# Side-chain swaps in a minibinder against a nucleotidyltransferase

This site on an alphaproteobacterial nucleotidyltransferase posed a problem of mixed chemistry: acidic strands, helices bearing both charges, and a few exposed hydrophobic side chains. A binder covering such a surface has to compensate for the water it displaces from charged groups.

Target sequence: MARVNHLVWRKQNEIERIARIIRACFEPEKVQAAQPGTIRRIILIGPYARRSWYEDRHTIQFSDYEFWIVVNHPAFKDERCWQRVRDVIDSELGNRCAVDFDIYSRADIRIAGIERDTFILDRIEAGITLYRASRDAPLNERERREAGR

Starting minibinder, 92 residues: MPGRRFLARLDPETRRVVEEIWRKPFEEVVRVVEEALGSDDAAGRQFVRRLLRKVREGEDSDADLRSWISRKVASLQYSDPEKVRRFLRLLG

Folding the sequences together gives this model.
Amino acid sequence: MARVNHLVWRKQNEIERIARIIRACFEPEKVQAAQPGTIRRIILIGPYARRSWYEDRHTIQFSDYEFWIVVNHPAFKDERCWQRVRDVIDSELGNRCAVDFDIYSRADIRIAGIERDTFILDRIEAGITLYRASRDAPLNERERREAGR
Amino acid sequence: MPGRRFLARLDPETRRVVEEIWRKPFEEVVRVVEEALGSDDAAGRQFVRRLLRKVREGEDSDADLRSWISRKVASLQYSDPEKVRRFLRLLG
Repeated sequence: MARVNHLVWRKQNEIERIARIIRACFEPEKVQAAQPGTIRRIILIGPYARRSWYEDRHTIQFSDYEFWIVVNHPAFKDERCWQRVRDVIDSELGNRCAVDFDIYSRADIRIAGIERDTFILDRIEAGITLYRASRDAPLNERERREAGR
Repeated sequence: MPGRRFLARLDPETRRVVEEIWRKPFEEVVRVVEEALGSDDAAGRQFVRRLLRKVREGEDSDADLRSWISRKVASLQYSDPEKVRRFLRLLG
């Protein structure tokens, strides 16, 4: 269940559509090396998750949508892939939806946990999970406790 | 400062850039990011715009932003090594 109820319905709808586009862009038919479950997590971060966004309708300036994406393989961290995803979003939703991605692999997250990298760990805690692949491993201690209940 | 395991995955030039990102004054690091990434392609310009916005908004600590920049540089070692060398020239 998306935890974006603090946003007006149009923003909730845009966020859900962006998450669906991201997942669709990594289906095996569209990416030669992709496998089912290439996208492990989509996590909303940044202003909309922190409740500190802005909108200036007179100048048509809005806070960007920022997403933290967990992928199952480092090959999918390639910026060219994600520029293509942005292009699809622009085509379907229009240029009003500026979208920023931060892409990490499961290995990045494992290393961050071992080294207590607060940058990674704090964003996992503060973000709003929009999508979690079936049976994706826990990202933090809270999720591990929930899984073991 | 990134941990030993993170640094061990970086090639020598990239590791040196990350080490310099954590050693130099933050304002210098921001200027270097602008110069290294701000002119060539849309992805670089977007990252610079995001960085400048985060600096202006003040919601992130300097350490968090250094970590974010370090991870961006780490991603460049395979996708755009020339930008890593540009960072090295500007920081070094």

All structures and effects on binding here are computed estimates, presumably reasonable but not measured. Each design was compared with the reference, meaning the best design up to that point. Residues belong to the binder unless marked as the target's.

## S75N

S75, in helix 5, had no steady contact with the target. The prediction was that S75N strengthened binding greatly, and it became the reference. The asparagine hydrogen-bonded to target K77 and rested against it, suggesting that the longer amide spanned a gap that serine could not.

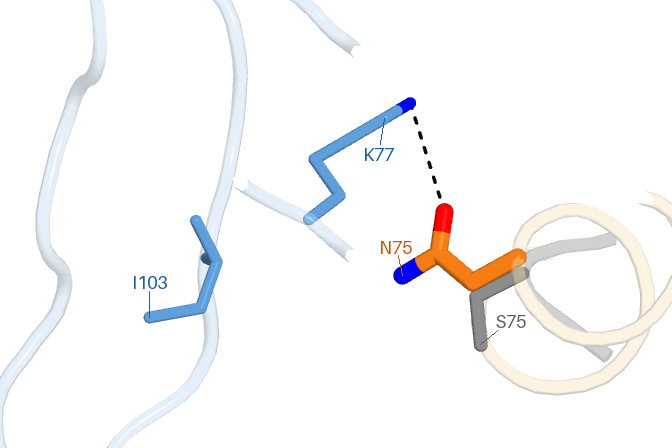
S75N near target K77 and I103, with the old side chain gray, the new one orange and target residues blue. These views use one predicted model apiece and draw its polar contacts as dashes; the text follows the consensus of the predictions, so the two can differ.

## D64E

D64, in helix 5, lay against target F119 and R123 and formed a salt bridge with the latter. The D64E variant probably bound far less strongly and was set aside. Glutamate lost those contacts and sat near the like-charged target D122, while contacts elsewhere also shifted. The extra methylene apparently put the charge in a less favorable place.

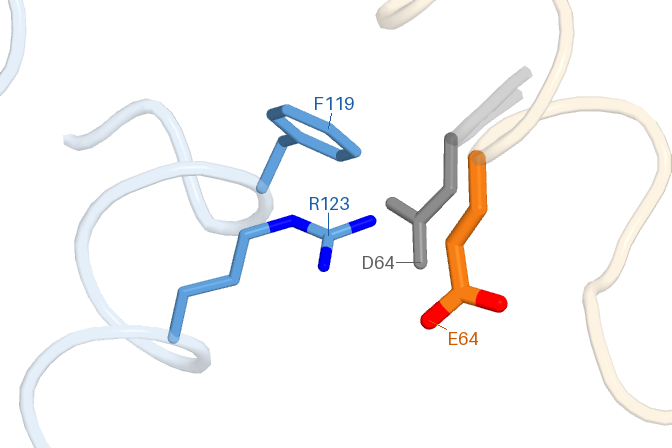
D64E with target F119 and R123.

## R50Q

R50, in helix 4, formed salt bridges with target D100 and D102. As modelled, the R50Q variant bound the target much worse, so arginine stayed. Glutamine still touched target D100 and hydrogen-bonded to it, but a neutral amide was presumably a poor substitute for a positive charge beside these acids.

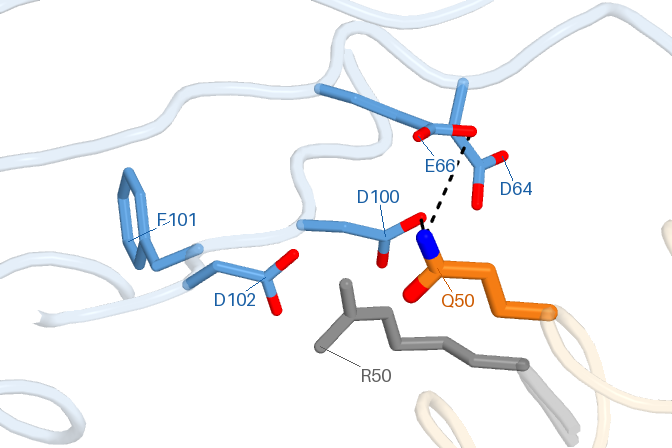
R50Q with target D64, E66, D100, F101 and D102.

## R4E

R4, in helix 1, made a backbone hydrogen bond to target E115. The R4E variant's predicted affinity rose above that of the reference, and the swap was carried forward with S75N. The backbone bond persisted, and elsewhere R53 settled against target D64. The contacts at position 4 did not explain the gain.

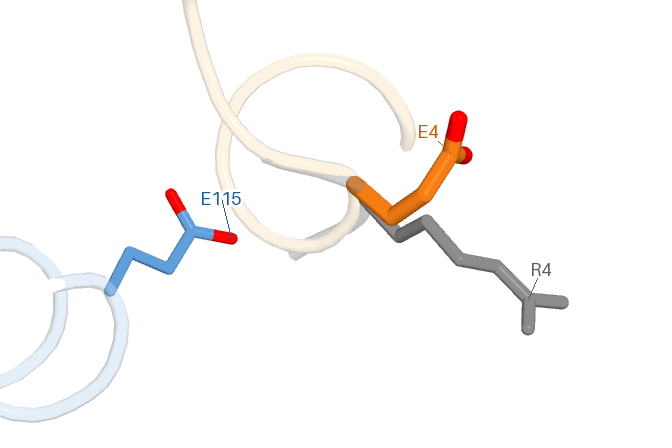
R4E with target E115.

## D64E alongside R4E

In the updated reference, D64 still touched target F119 and paired with target R123. Carrying D64E, the modelled complex appeared far less stable, and aspartate was retained. Glutamate stayed against target F119 this time but lost target R123, and R71 came off target F119. Both designs with this swap lacked the salt bridge, which probably depended on the shorter side chain.

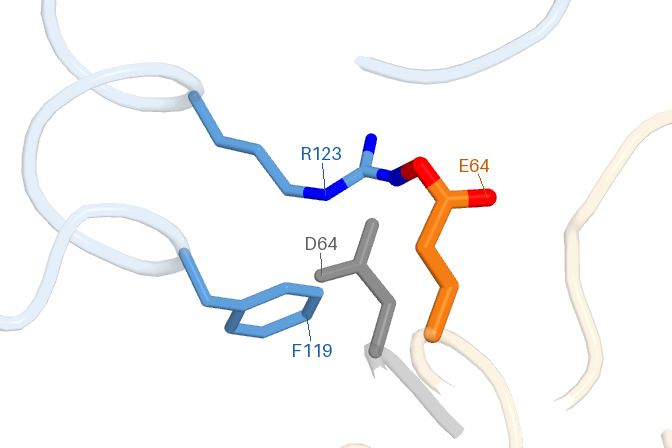
D64E beside target F119 and R123.

## F6N

F6, in helix 1, also hydrogen-bonded to target E115 through the backbone. With F6N, predicted binding suffered severely, and the swap was dropped. The binder could not be placed on the target with confidence, leaving no new contacts to interpret. The aromatic ring may have helped hold helix 1 in position.

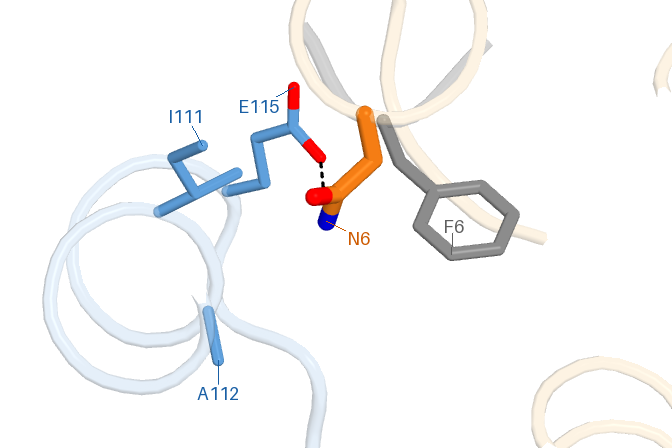
F6N with target I111, A112 and E115.

## S79W

S79, in helix 5, only grazed target D78 and R80. S79W was predicted to weaken binding and was not kept. Tryptophan lay against target A75 and D78, and K72 gained a salt bridge to target E79. However, D64 lost its hold on target R123, and R53 no longer sat snugly on target D64. Accommodating the bulky ring may have shifted the binder away from more valuable contacts.

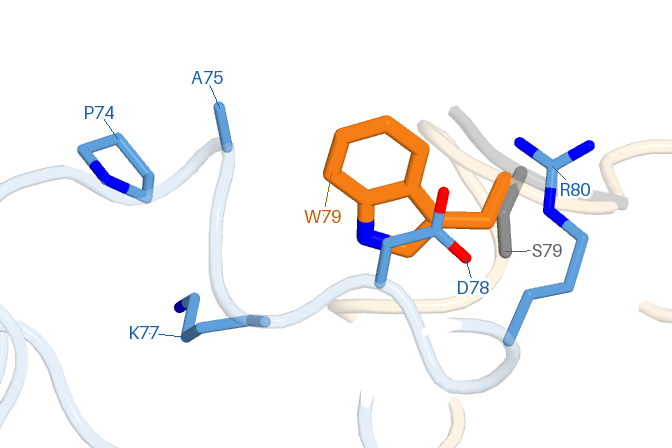
S79W with target P74, A75, K77, D78 and R80.

## R71K

R71, in helix 5, paired with target D117 and lay across target F119 and I120. The R71K variant was expected to bind less strongly, so the reference stood. Lysine kept these contacts and also touched target Y104, leaving the loss without a clear explanation. Arginine's flat guanidinium group may have better suited this partly aromatic patch.

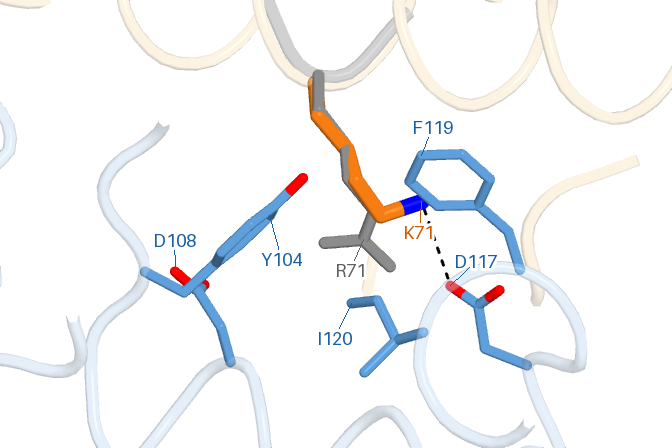
R71K with target Y104, D108, D117, F119 and I120.

## R53M

R53, in helix 4, hydrogen-bonded to the backbone of target F62 and lay against target D64 in a salt bridge. The computed verdict on R53M was much worse binding, and it was discarded. Methionine found no lasting partner, probably because it offered length without a charge or a hydrogen-bond donor.

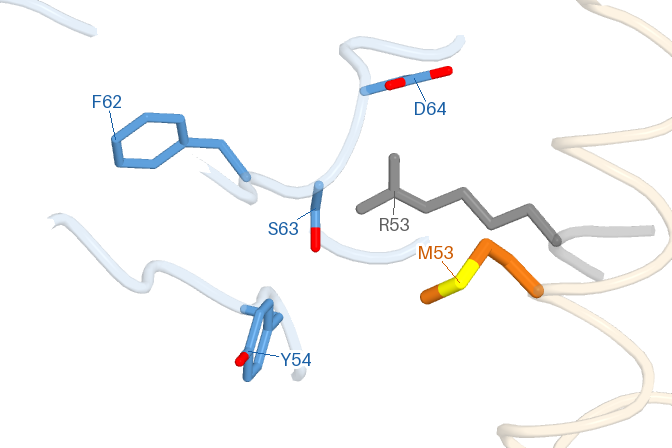
R53M with target Y54, F62, S63 and D64.

## R49K

R49, a turn earlier in helix 4, formed salt bridges with target D64 and D100. The R49K variant's predicted affinity sank far below the reference's, and arginine remained. Lysine preserved the charge yet made no steady contact. Spanning these acids likely required arginine's reach and broad fan of hydrogen-bond donors.

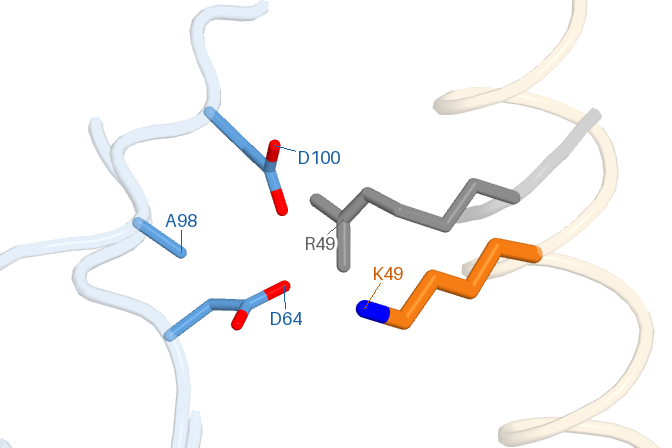
R49K with target D64, A98 and D100.

## R9V

R9, in helix 1, leaned on target I111. With R9V, the computed complex appeared less stable than the reference, and the swap was left behind. Valine had no consistent contact with the target. It was probably too short, and its branched shape is also less favorable in a helix.

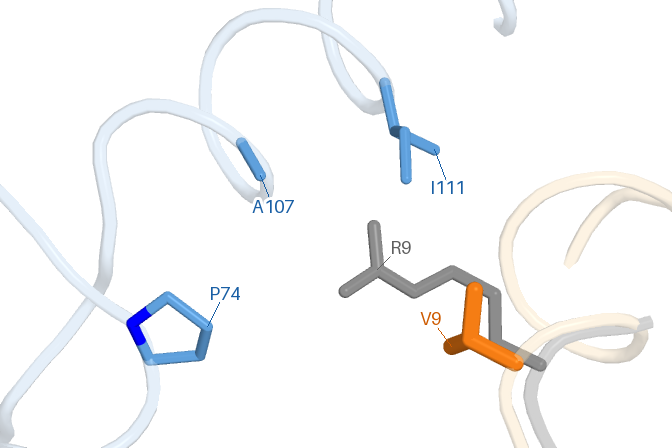
R9V with target P74, A107 and I111.

## Q46R

Q46, in helix 4, made only glancing contact with target R86. With Q46R, predicted binding improved, and the swap joined S75N and R4E in the reference. Arginine formed a salt bridge with target E79 and lay along target R86. The new pairing and packing presumably outweighed repulsion between the neighboring arginines.

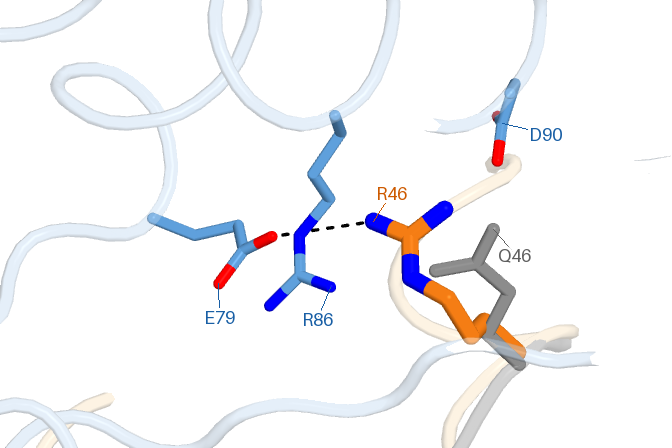
Q46R with target E79, R86 and D90.

## A43P

A43, in helix 4, sat against target E79. The expectation from modelling was that A43P weakened binding, so alanine stayed. Proline touched the same residue, and the contacts therefore gave no reason for the loss. Its rigid ring and missing backbone NH may have disturbed the helix.

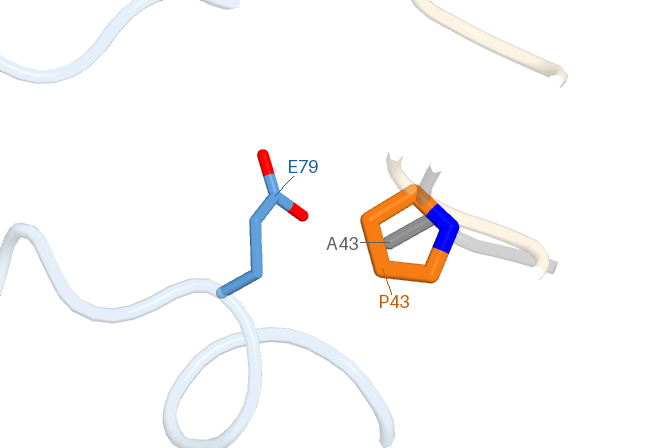
A43P with target E79.

## R53V

R53 still engaged target D64 and the backbone of target F62. The R53V variant was predicted to bind far less strongly and was not adopted. Like methionine, valine made no steady contact, and a new hydrogen bond from R50 to the backbone of target F101 evidently did not compensate. Both nonpolar replacements pointed to a need for arginine's polar tip.

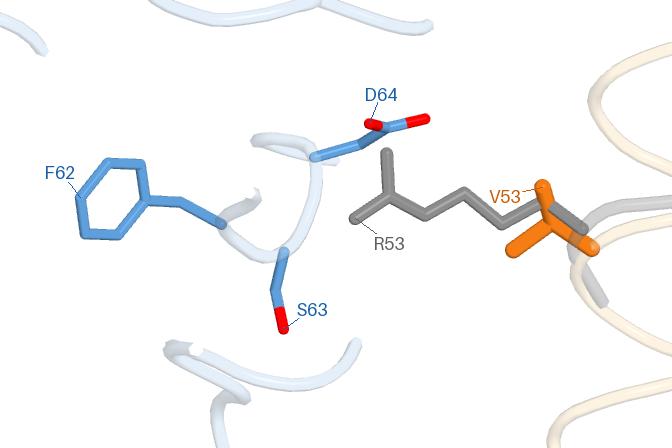
R53V with target F62, S63 and D64.

## E4R

E4 made a backbone hydrogen bond to target E115, and E4R restored the starting residue with Q46R now present. In the prediction, this variant bound the target about the same, so the reference kept E4. The backbone bond was again unchanged. Glutamate's earlier advantage may have depended on the surrounding sequence, or been less firm than it first looked.

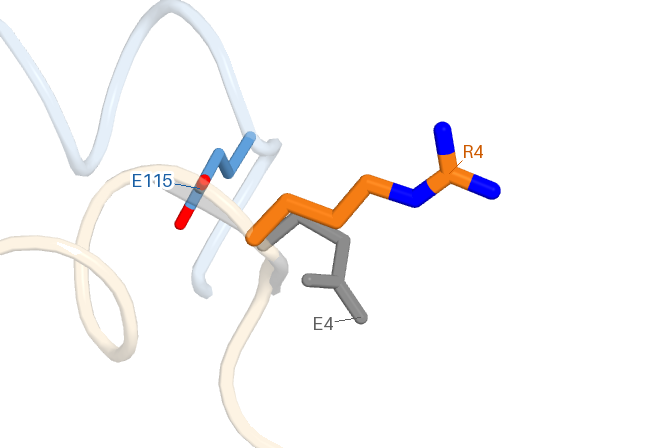
E4R with target E115.

## R4E, Q46R and S75N together

The best design overall carried these three swaps. Its interface was modelled with confidence, and its predicted binding was far better than that of the start.

Final sequence: MPGERFLARLDPETRRVVEEIWRKPFEEVVRVVEEALGSDDAAGRRFVRRLLRKVREGEDSDADLRSWISRKVANLQYSDPEKVRRFLRLLG

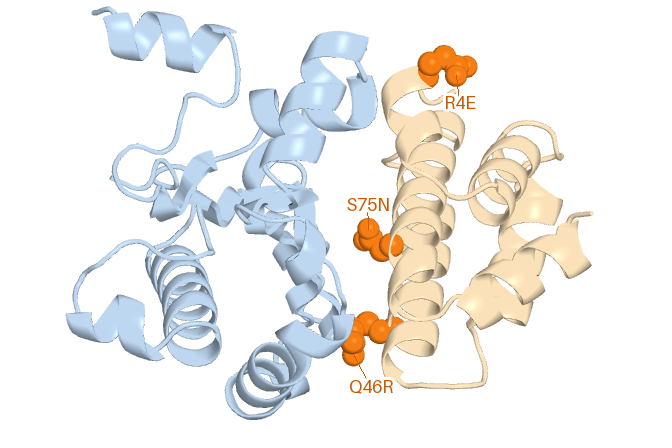
The whole final complex, with the target pale blue, the binder pale orange and the side chains of E4, R46 and N75 as orange spheres.

The predictions favored a row of arginines on helix 4 facing the target's acids: R49 at target D64 and D100, R50 at target D100 and D102, R53 at target D64 and the target F62 backbone, and R46 at target E79.

On helix 5, they favored a short acid at position 64 for target R123, and arginine at 71 for target D117 and its hydrophobic neighbors. Asparagine was preferred to serine at 75, although its bond to target K77 was not among the final contacts. S67 and W68 also covered target F119 but were not varied. Helix 1 held target E115 through backbone bonds, doing best with phenylalanine at 6 and a long side chain at 9, while position 4 accepted either charge.

The predictions argued against neutral residues at 50 and 53, proline at 43 and a bulky ring at 79. They also disfavored lysine at 49 or 71 and glutamate at 64, where length and shape appeared to matter even with the charge preserved.